Q: What surface does this nanobody cover on its target, an Imm33-like domain-containing protein from Clostridium?

The target sequence is: MWVQLEQGILLNKLNLDGEMISFQDKIICTKGVLELDNIYLERNKQHEKGDSGWYIGPVDESIANNELEAYYAYQLIKIRPSIIQTLALPSGYMAIFNKDKVVAILDDNDIDI

The starting binder is: QVQLAESGGGLVQAGGSLRLSCAASGRTSSLRLMGWFRQAPGKERDFVAGIHLRLGTTYYADSVKGRFTITRDNYKNTLYLQMDSLKPEDTAVYYCKGESIEGLSTEPTYVWGQGTLVTVSS

Here is the predicted structure of the unmutated complex.
């Protein structure tokens, strides 16, 4: 309910139809990324059932851990709730955060919107 | 599924310049990161430079900062390494590397090129 409201606010602001995920869908993260201020979320253009298509990585890849972790979407609501607003963006989209603020959104053609 | 092919290696004098190319083919849309590594005789393969293909952010080993520049041609699926102010210690086989995240795997998939030799004479 609250999650859908947050996603709806962003989608309406961008004049986009959403691509919803299930809270049981998985999201892949670089290990430790959820502790960092500057992160990006990237949604695969193609993904299978149970896979949200989302990957979360550090903007500064020079400090990246090469280990990946899988989270259920419901787990991320507890850990870093600010990303929830972006999780209904269409496949191929990217969102960039500084702390809890969305600072850029790229469409599936890498155009800043 | 992804194949990488390096070119542009050769013999160059110290202080000179060289540009390496890495042509990517196959299912290249799955690649997230690309980069250059090098291996001198008897040593391990060391990181040189990398780029995030969508963000365009670049990162470099300290030993090459200010001398090497990584760039990408979006149209040709080609990664470049411009190497300026070359030193004899830059002599190595240079490898192109691609990285992708496949499905829900928690281990990235890596792809390597065959390498191109750069020799810097004093």
């Amino acid at each position: 309910m609250w999650v859908q409201l947050e996603q709806g606010i962003l989608l309406n602001k961008l004049n986009l139809d959403g691509e919803m995920i299930s809270f049981q869908d998985k999201i892949i993260c670089t290990k430790g990324v959820l502790e960092l201020d500057n992160i990006y979320l990237e949604r695969n253009k193609q993904h299978e059932k149970g896979d949200s298509g989302w990957y979360i990585g550090p903007v500064d890849e020079s400090i990246a851990n090469n280990e990946l972790e899988a989270y259920y979407a419901y787990q991320l609501i507890k850990i870093r709730p600010s990303i929830i607003q972006t999780l209904a963006l269409p496949s191929g989209y990217m969102a960039i955060f500084n702390k809890d603020k969305v600072v850029a959104i790229l469409d599936d053609n890498d155009i800043d919107i | 599924q992804v194949q990488l092919a390096e070119s542009g290696g050769g013999l160059v004098q110290a202080g000179g310049s060289l540009r390496l190319s890495c042509a990517a083919s196959g299912r290249t849309s799955s690649l997230r990161l690309m980069g250059w590594f090098r291996q001198a005789p008897g040593k391990e393969r060391d990181f040189v430079a990398g780029i995030h293909l969508r963000l365009g952010t670049t990162y470099y080993a300290d030993s090459v900062k200010g001398r090497f520049t990584i760039t990408r041609d979006n149209y040709k699926n080609t990664l470049y390494l411009q190497m300026d102010s070359l030193k004899p210690e830059d002599t190595a086989v240079y490898y192109c590397k691609g990285e992708s995240i496949e499905g829900l795997s928690t281990e990235p998939t890596y792809v390597w090129g065959q390498g191109t030799l750069v020799t810097v004479s004093s």

A: It covers strands bearing tyrosines and aliphatic side chains, bordered by acidic loops. Every structure and binding effect described here is computed rather than measured. Numbering runs sequentially along each chain, without an antibody scheme.

The binder's Arg32 and Leu33, in CDR1, meet target Glu61. CDR2 lies against target Tyr40 and Met94, and CDR3 covers target Ile28 and Leu68. Each step alters the best design so far, called the template.

Q: Might T106S make this a weaker binder?

A: Not weaker, just about equivalent in the prediction. In CDR3, serine keeps threonine's backbone hydrogen bond to target Leu68 but loses its packing against Leu68 and Glu69, apparently at little cost. The template stays.

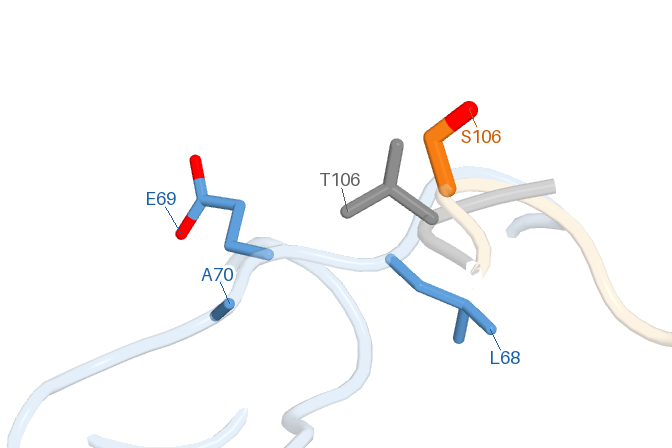
T106S beside target Leu68, Glu69 and Ala70, with the old side chain gray, the new one orange and target residues blue. Each close-up shows one of several predicted models, with close polar atoms joined by dashes; the text counts only contacts that most of the models share.

Q: Is binding gained or reduced with I101L?

A: Greatly reduced, as modelled. This CDR3 residue still touches target Tyr55 and Leu68, and adds contacts with Ile28 and Asn44, while binder Leu104 loses Ile28. These contacts don't explain so large a drop.

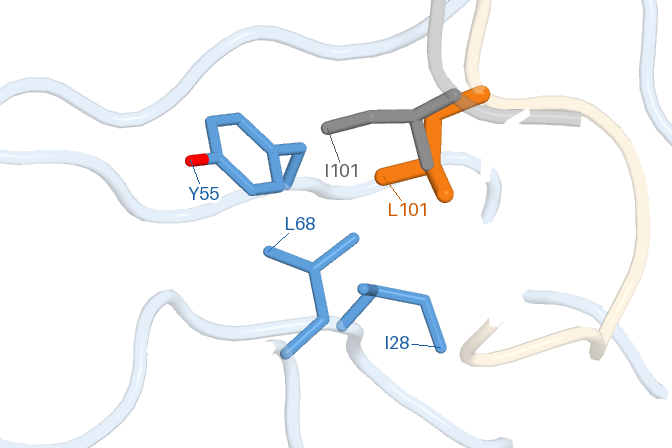
I101L with target Ile28, Tyr55 and Leu68.

Q: How would you describe the impact of T106F?

A: Negative, the prediction says. The backbone bond to target Leu68 survives, but the ring fails to replace threonine's packing, and binder Arg32 loses its hydrogen bond to target Tyr55. Phenylalanine may be too bulky here.

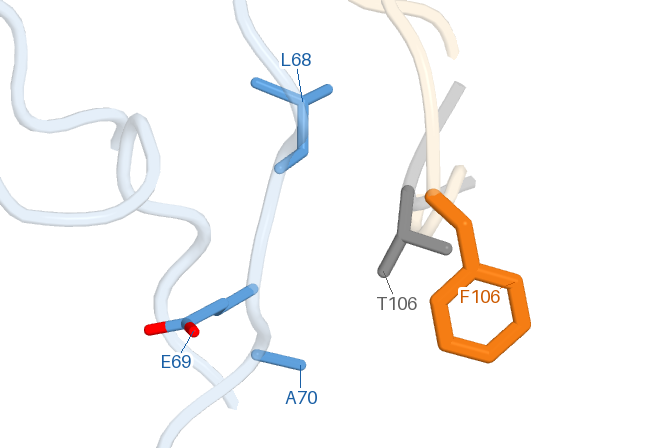
T106F with target Leu68, Glu69 and Ala70.

Q: Briefly: R32W/L33N/G103K and binding?

A: Predicted to impair it severely. In the template, Arg32 hydrogen-bonds to target Tyr40 and Tyr55 and pairs with Glu61, Leu33 rests on Glu61, and Gly103 only grazes the surface. The variant has no reliable placement. Losing the arginine could matter, but no edit is isolated.

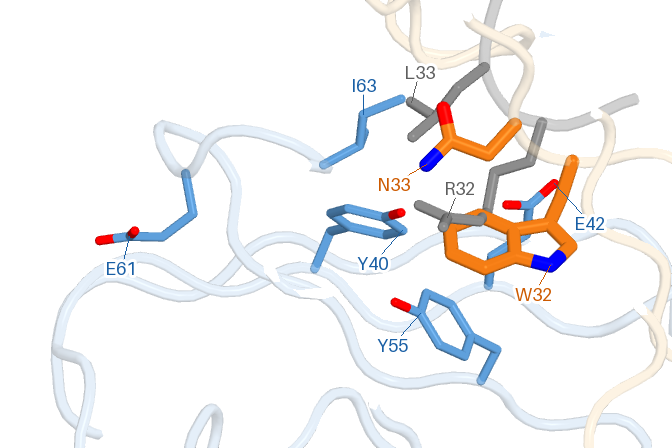
R32W/L33N with target Tyr40, Tyr55 and Glu61.

Q: Could you tell me whether R54F weakens binding?

A: Yes, it is predicted to be far weaker. Arg54, in CDR2, forms salt bridges with target Glu42 and Asp110 and hydrogen bonds to the backbone of Gly92 and Asp107. Phenylalanine can supply neither, which probably explains why no dependable pose emerges.

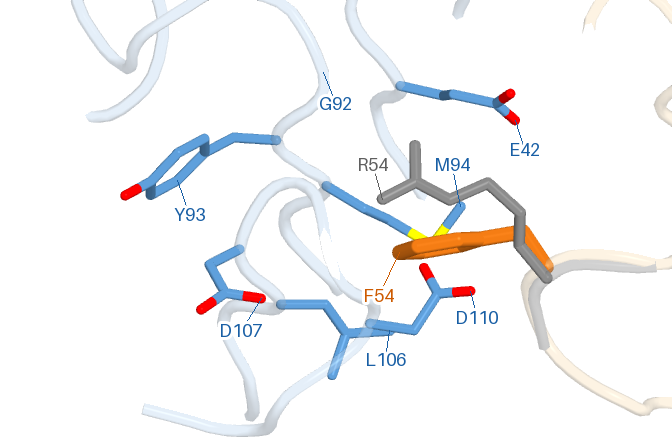
R54F laid onto the earlier pose, with target Glu42, Gly92, Asp107 and Asp110.

Q: Is binding gained or reduced with Y110N?

A: Gained, by prediction. The CDR3 tyrosine only brushes target Asn66, and asparagine makes no lasting contact. Binder Phe47, in the framework, now meets target Ala64, so the benefit may be indirect. Y110N enters the template.

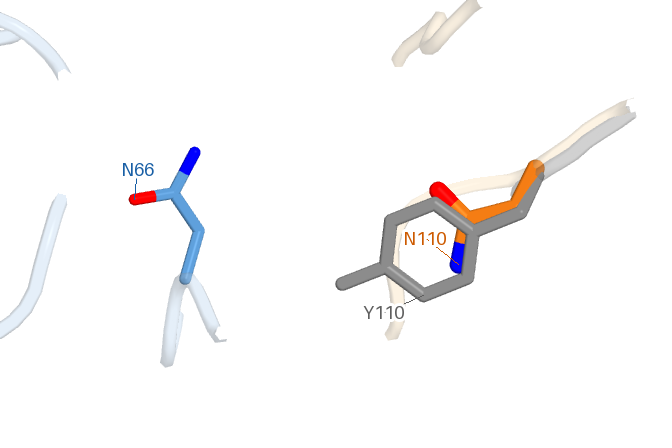
Y110N with target Asn66.

Q: What impact does T106E have?

A: A strongly negative one, as computed. Glutamate hydrogen-bonds to the backbone of target Ala70 but leaves Glu69. Elsewhere, binder Arg32 loses its salt bridge to target Glu61, and contacts with target Ile63 and Ala64 disappear. Negative charge probably suits this acidic neighbourhood poorly.

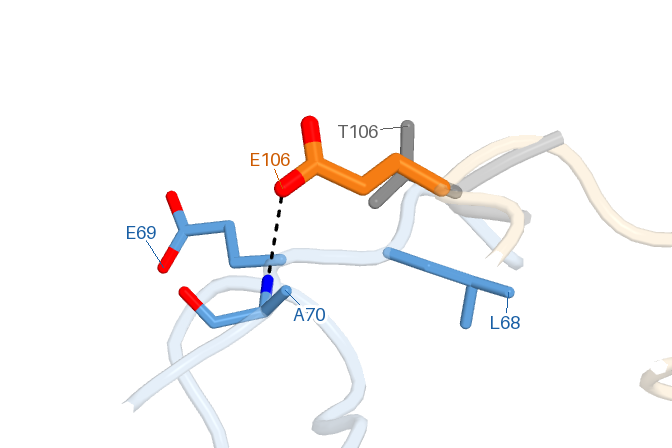
T106E with target Leu68, Glu69 and Ala70.

Q: Briefly: Y59N/I101K/S105T and binding?

A: Predicted to improve it. In CDR2, Tyr59 hardly reaches the target, whereas Asn59 hydrogen-bonds to target Ser62 and the Glu61 backbone. Lys101 trades packing on target Tyr55 and Leu68 for a salt bridge with Glu42, while position 105 remains peripheral. The new polar contacts plausibly help, though credit can't be divided. All three edits join the template.

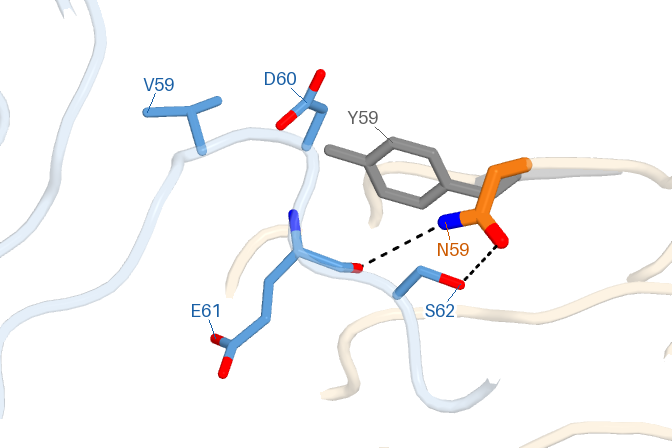
Y59N with target Asp60, Glu61 and Ser62.

Q: Does E102S make it a weaker binder?

A: No, the two are modelled as roughly equivalent. Glu102, in CDR3, has no steady partner. Serine adds a hydrogen bond from its backbone to target Asn44, while binder Leu104 loses target Ile28. The edit isn't kept.

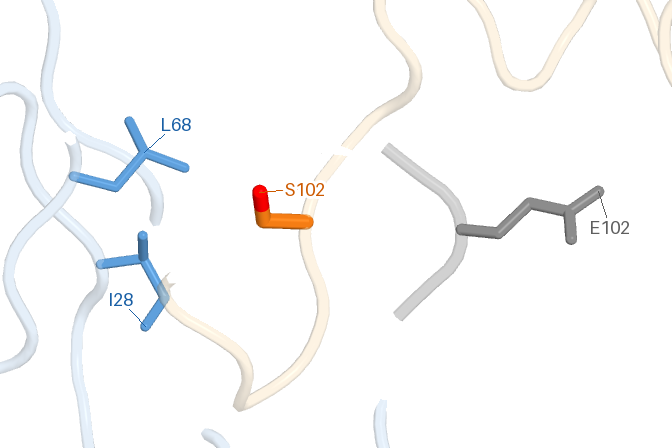
E102S with target Ile28 and Leu68, the old binder laid onto the new pose.

Q: Is binding gained or reduced with G50L/L104S/T106W?

A: Sharply reduced, in the prediction. Leu50, in CDR2, adds packing on target Glu61 and Ser62, and Trp106 leaves the target's Leu68 strand for Ile28, Glu42, Asn44 and Tyr55. Ser104 largely gives up leucine's contacts with target Ile28, Asp51 and Gly53, and binder Arg32, Leu33 and Phe47 each lose packing. Added bulk may disturb the fit, but the edits aren't separated.

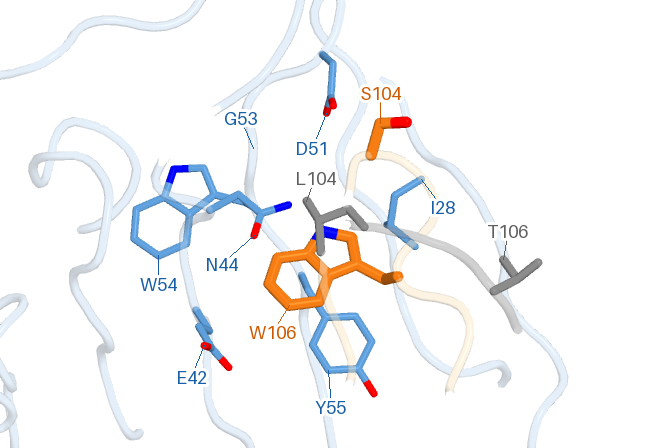
L104S/T106W with target Ile28, Asp51 and Tyr55, the old binder laid onto the new pose.

Q: How would you describe the impact of T106I?

A: Negligible, as modelled. Isoleucine, beta-branched like threonine, lies against the same target residues, Leu68, Glu69 and Ala70, so the hydroxyl seems dispensable. The template keeps threonine.

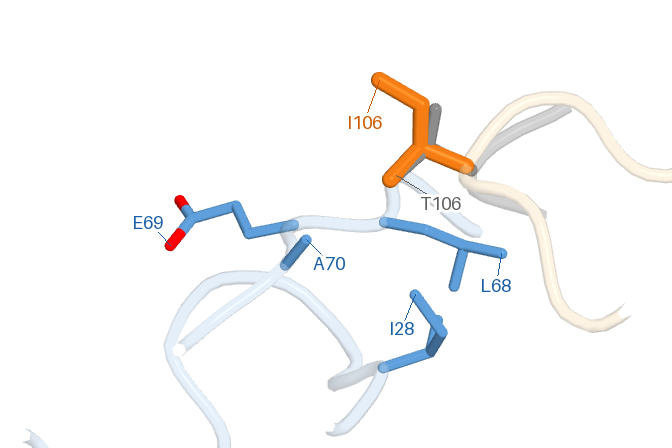
T106I with target Leu68, Glu69 and Ala70.

Q: In short: L33H/R54S/T105Y and binding?

A: Expected to impair it. Ser54 keeps contact with target Met94 but loses arginine's salt bridges and hydrogen bonds. His33 exchanges target Ile63 for bonds to the Pro58 and Val59 backbone, Tyr105 gains bonds to target Glu48 and Asp51, and the pose shifts. The new contacts may partly offset the missing arginine.

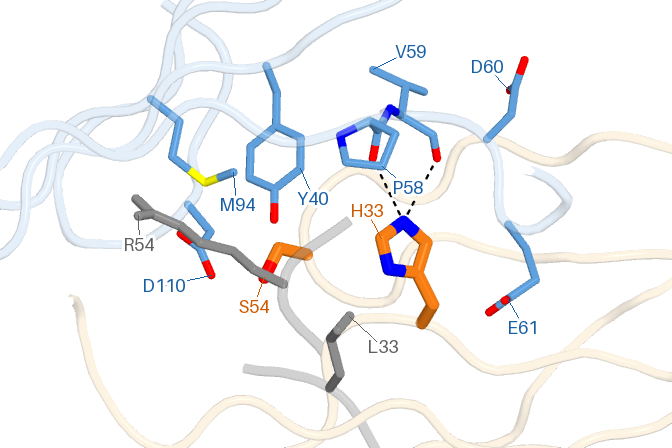
L33H/R54S with target Pro58, Val59, Met94 and Asp110.

Q: I wonder whether G35N/L55F/E99K weakens binding.

A: Yes, greatly, according to the prediction. In the template, Gly35 and Glu99 sit by target Ile63, Glu99 bonds to target Asn66, and Leu55 nestles against target Tyr40, Val59 and Met94. Lys99 might have relieved repulsion from target Glu61, but the variant can't be placed reliably, so the cause stays open.

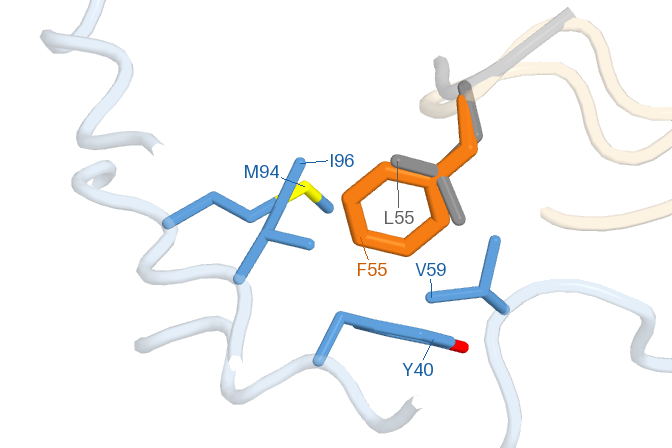
L55F laid onto the earlier pose, with target Tyr40, Val59 and Met94.

Q: Is binding gained or reduced with L33Y/L55K/G103Q?

A: Much reduced, as computed, and the pose is again uncertain. Gly103 has no steady contact to lose, but both leucines lie against the target. Lysine would bring charge to the greasy patch around target Met94, one possible cause among several.

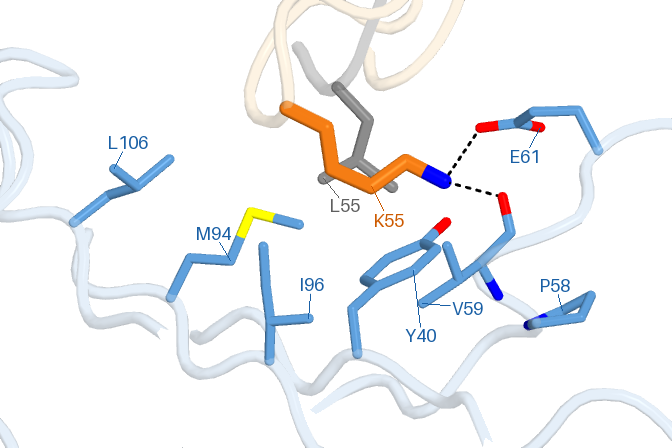
L55K with target Tyr40, Val59, Met94 and Ile96.

Q: What is the impact of P108R?

A: Positive, the prediction says. This CDR3 proline touches only target Leu68. Arginine keeps that contact, pairs with target Glu61, hydrogen-bonds to Tyr55 and the Asn65 backbone, and lies along Asn66. Its reach and charge appear to outweigh hydrogen bonds lost by binder Arg32, Asn59 and Glu99. P108R joins the template.

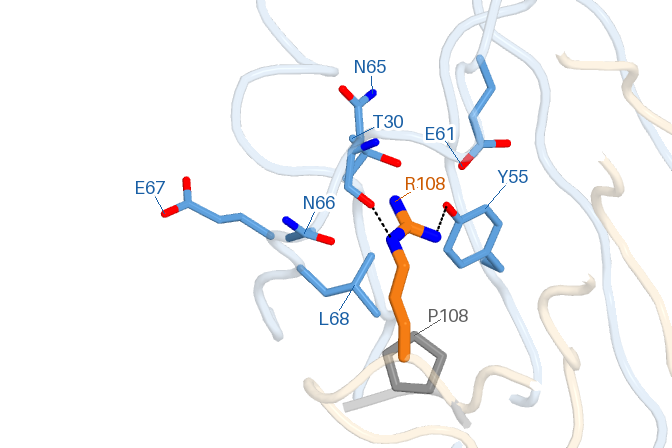
P108R with target Tyr55, Glu61, Asn65 and Leu68.

Q: Briefly: R54Y and binding?

A: Predicted to impair it badly. Tyrosine still rests against target Met94 and Asp110, but arginine's salt bridges and its bonds to the target backbone vanish. Packing alone seems insufficient here.

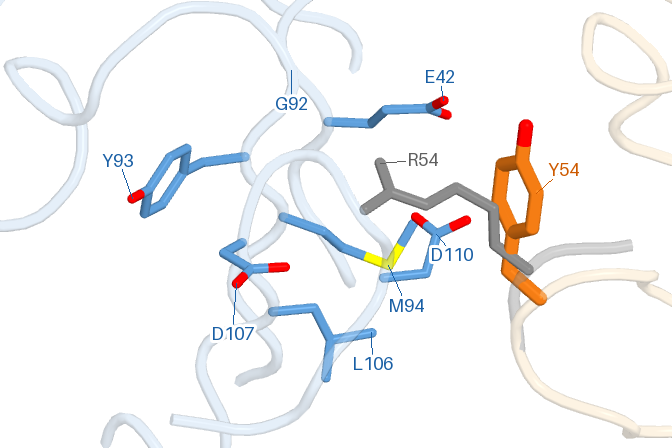
R54Y with target Glu42, Met94 and Asp110.

Q: Would L55Y make the binder weaker?

A: Yes, far weaker, as modelled. Leucine contacts target Tyr40, Val59, Met94 and Ile96, whereas tyrosine retains only Ile96. Nearby, binder Thr57 loses target Val59. The ring probably fits this patch poorly.

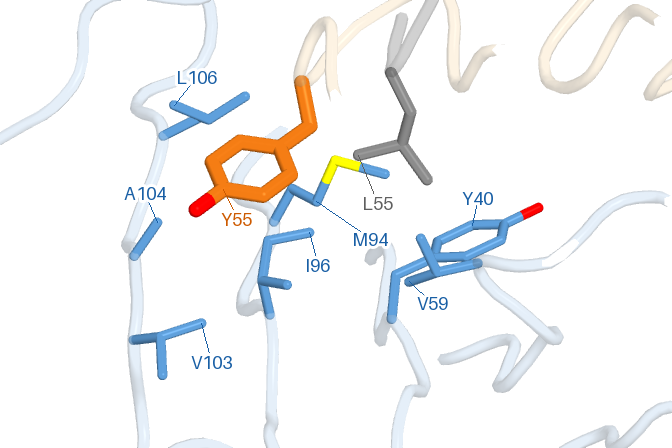
L55Y with target Tyr40, Val59, Met94 and Ile96.

Q: Is binding gained or reduced with L33F?

A: Heavily reduced, by prediction. Phenylalanine keeps target Glu61 but loses Ile63, as do the binder's framework residues Phe37 and Phe47. The larger side chain may dislodge that target loop.

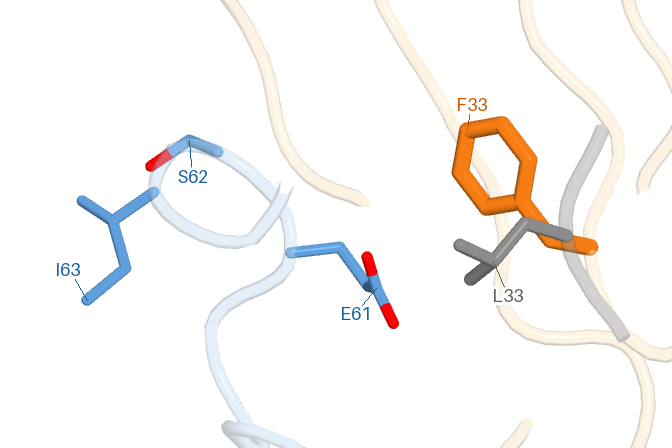
L33F with target Glu61, Ser62 and Ile63.

Q: Which design comes out best overall?

A: The one carrying Y59N/I101K/S105T/P108R/Y110N. It is predicted to bind far better than the start, with a confidently modelled interface.

Its sequence is: QVQLAESGGGLVQAGGSLRLSCAASGRTSSLRLMGWFRQAPGKERDFVAGIHLRLGTTNYADSVKGRFTITRDNYKNTLYLQMDSLKPEDTAVYYCKGESKEGLTTERTNVWGQGTLVTVSS

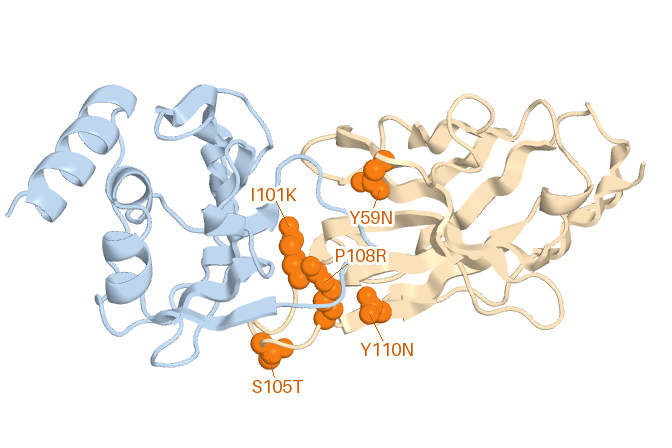
The final complex, with the target pale blue, the binder pale orange and side chains that differ from the start as orange spheres.

Q: What does this target want from a binder?

A: The predictions favor long, positive side chains placed to reach its acids. Binder Arg54 pairs with target Glu42 and Asp110, Arg32 and Lys101 with target Glu42, and Arg108 with target Glu61.

They also favor snug nonpolar packing: Leu55 on the patch around target Met94, and Leu33, Phe37 and Phe47 around target Ile63. Polar side chains add hydrogen bonds, His52 to target Tyr40, and Thr57 and Asn59 to the target's loop backbone. At binder position 110, asparagine is preferred to tyrosine, and position 106 accepts modest, uncharged residues: threonine, serine or isoleucine.

They argue against replacing Arg54, putting aromatic rings at binder positions 33, 55 or 106, and using glutamate at 106 or leucine at 101.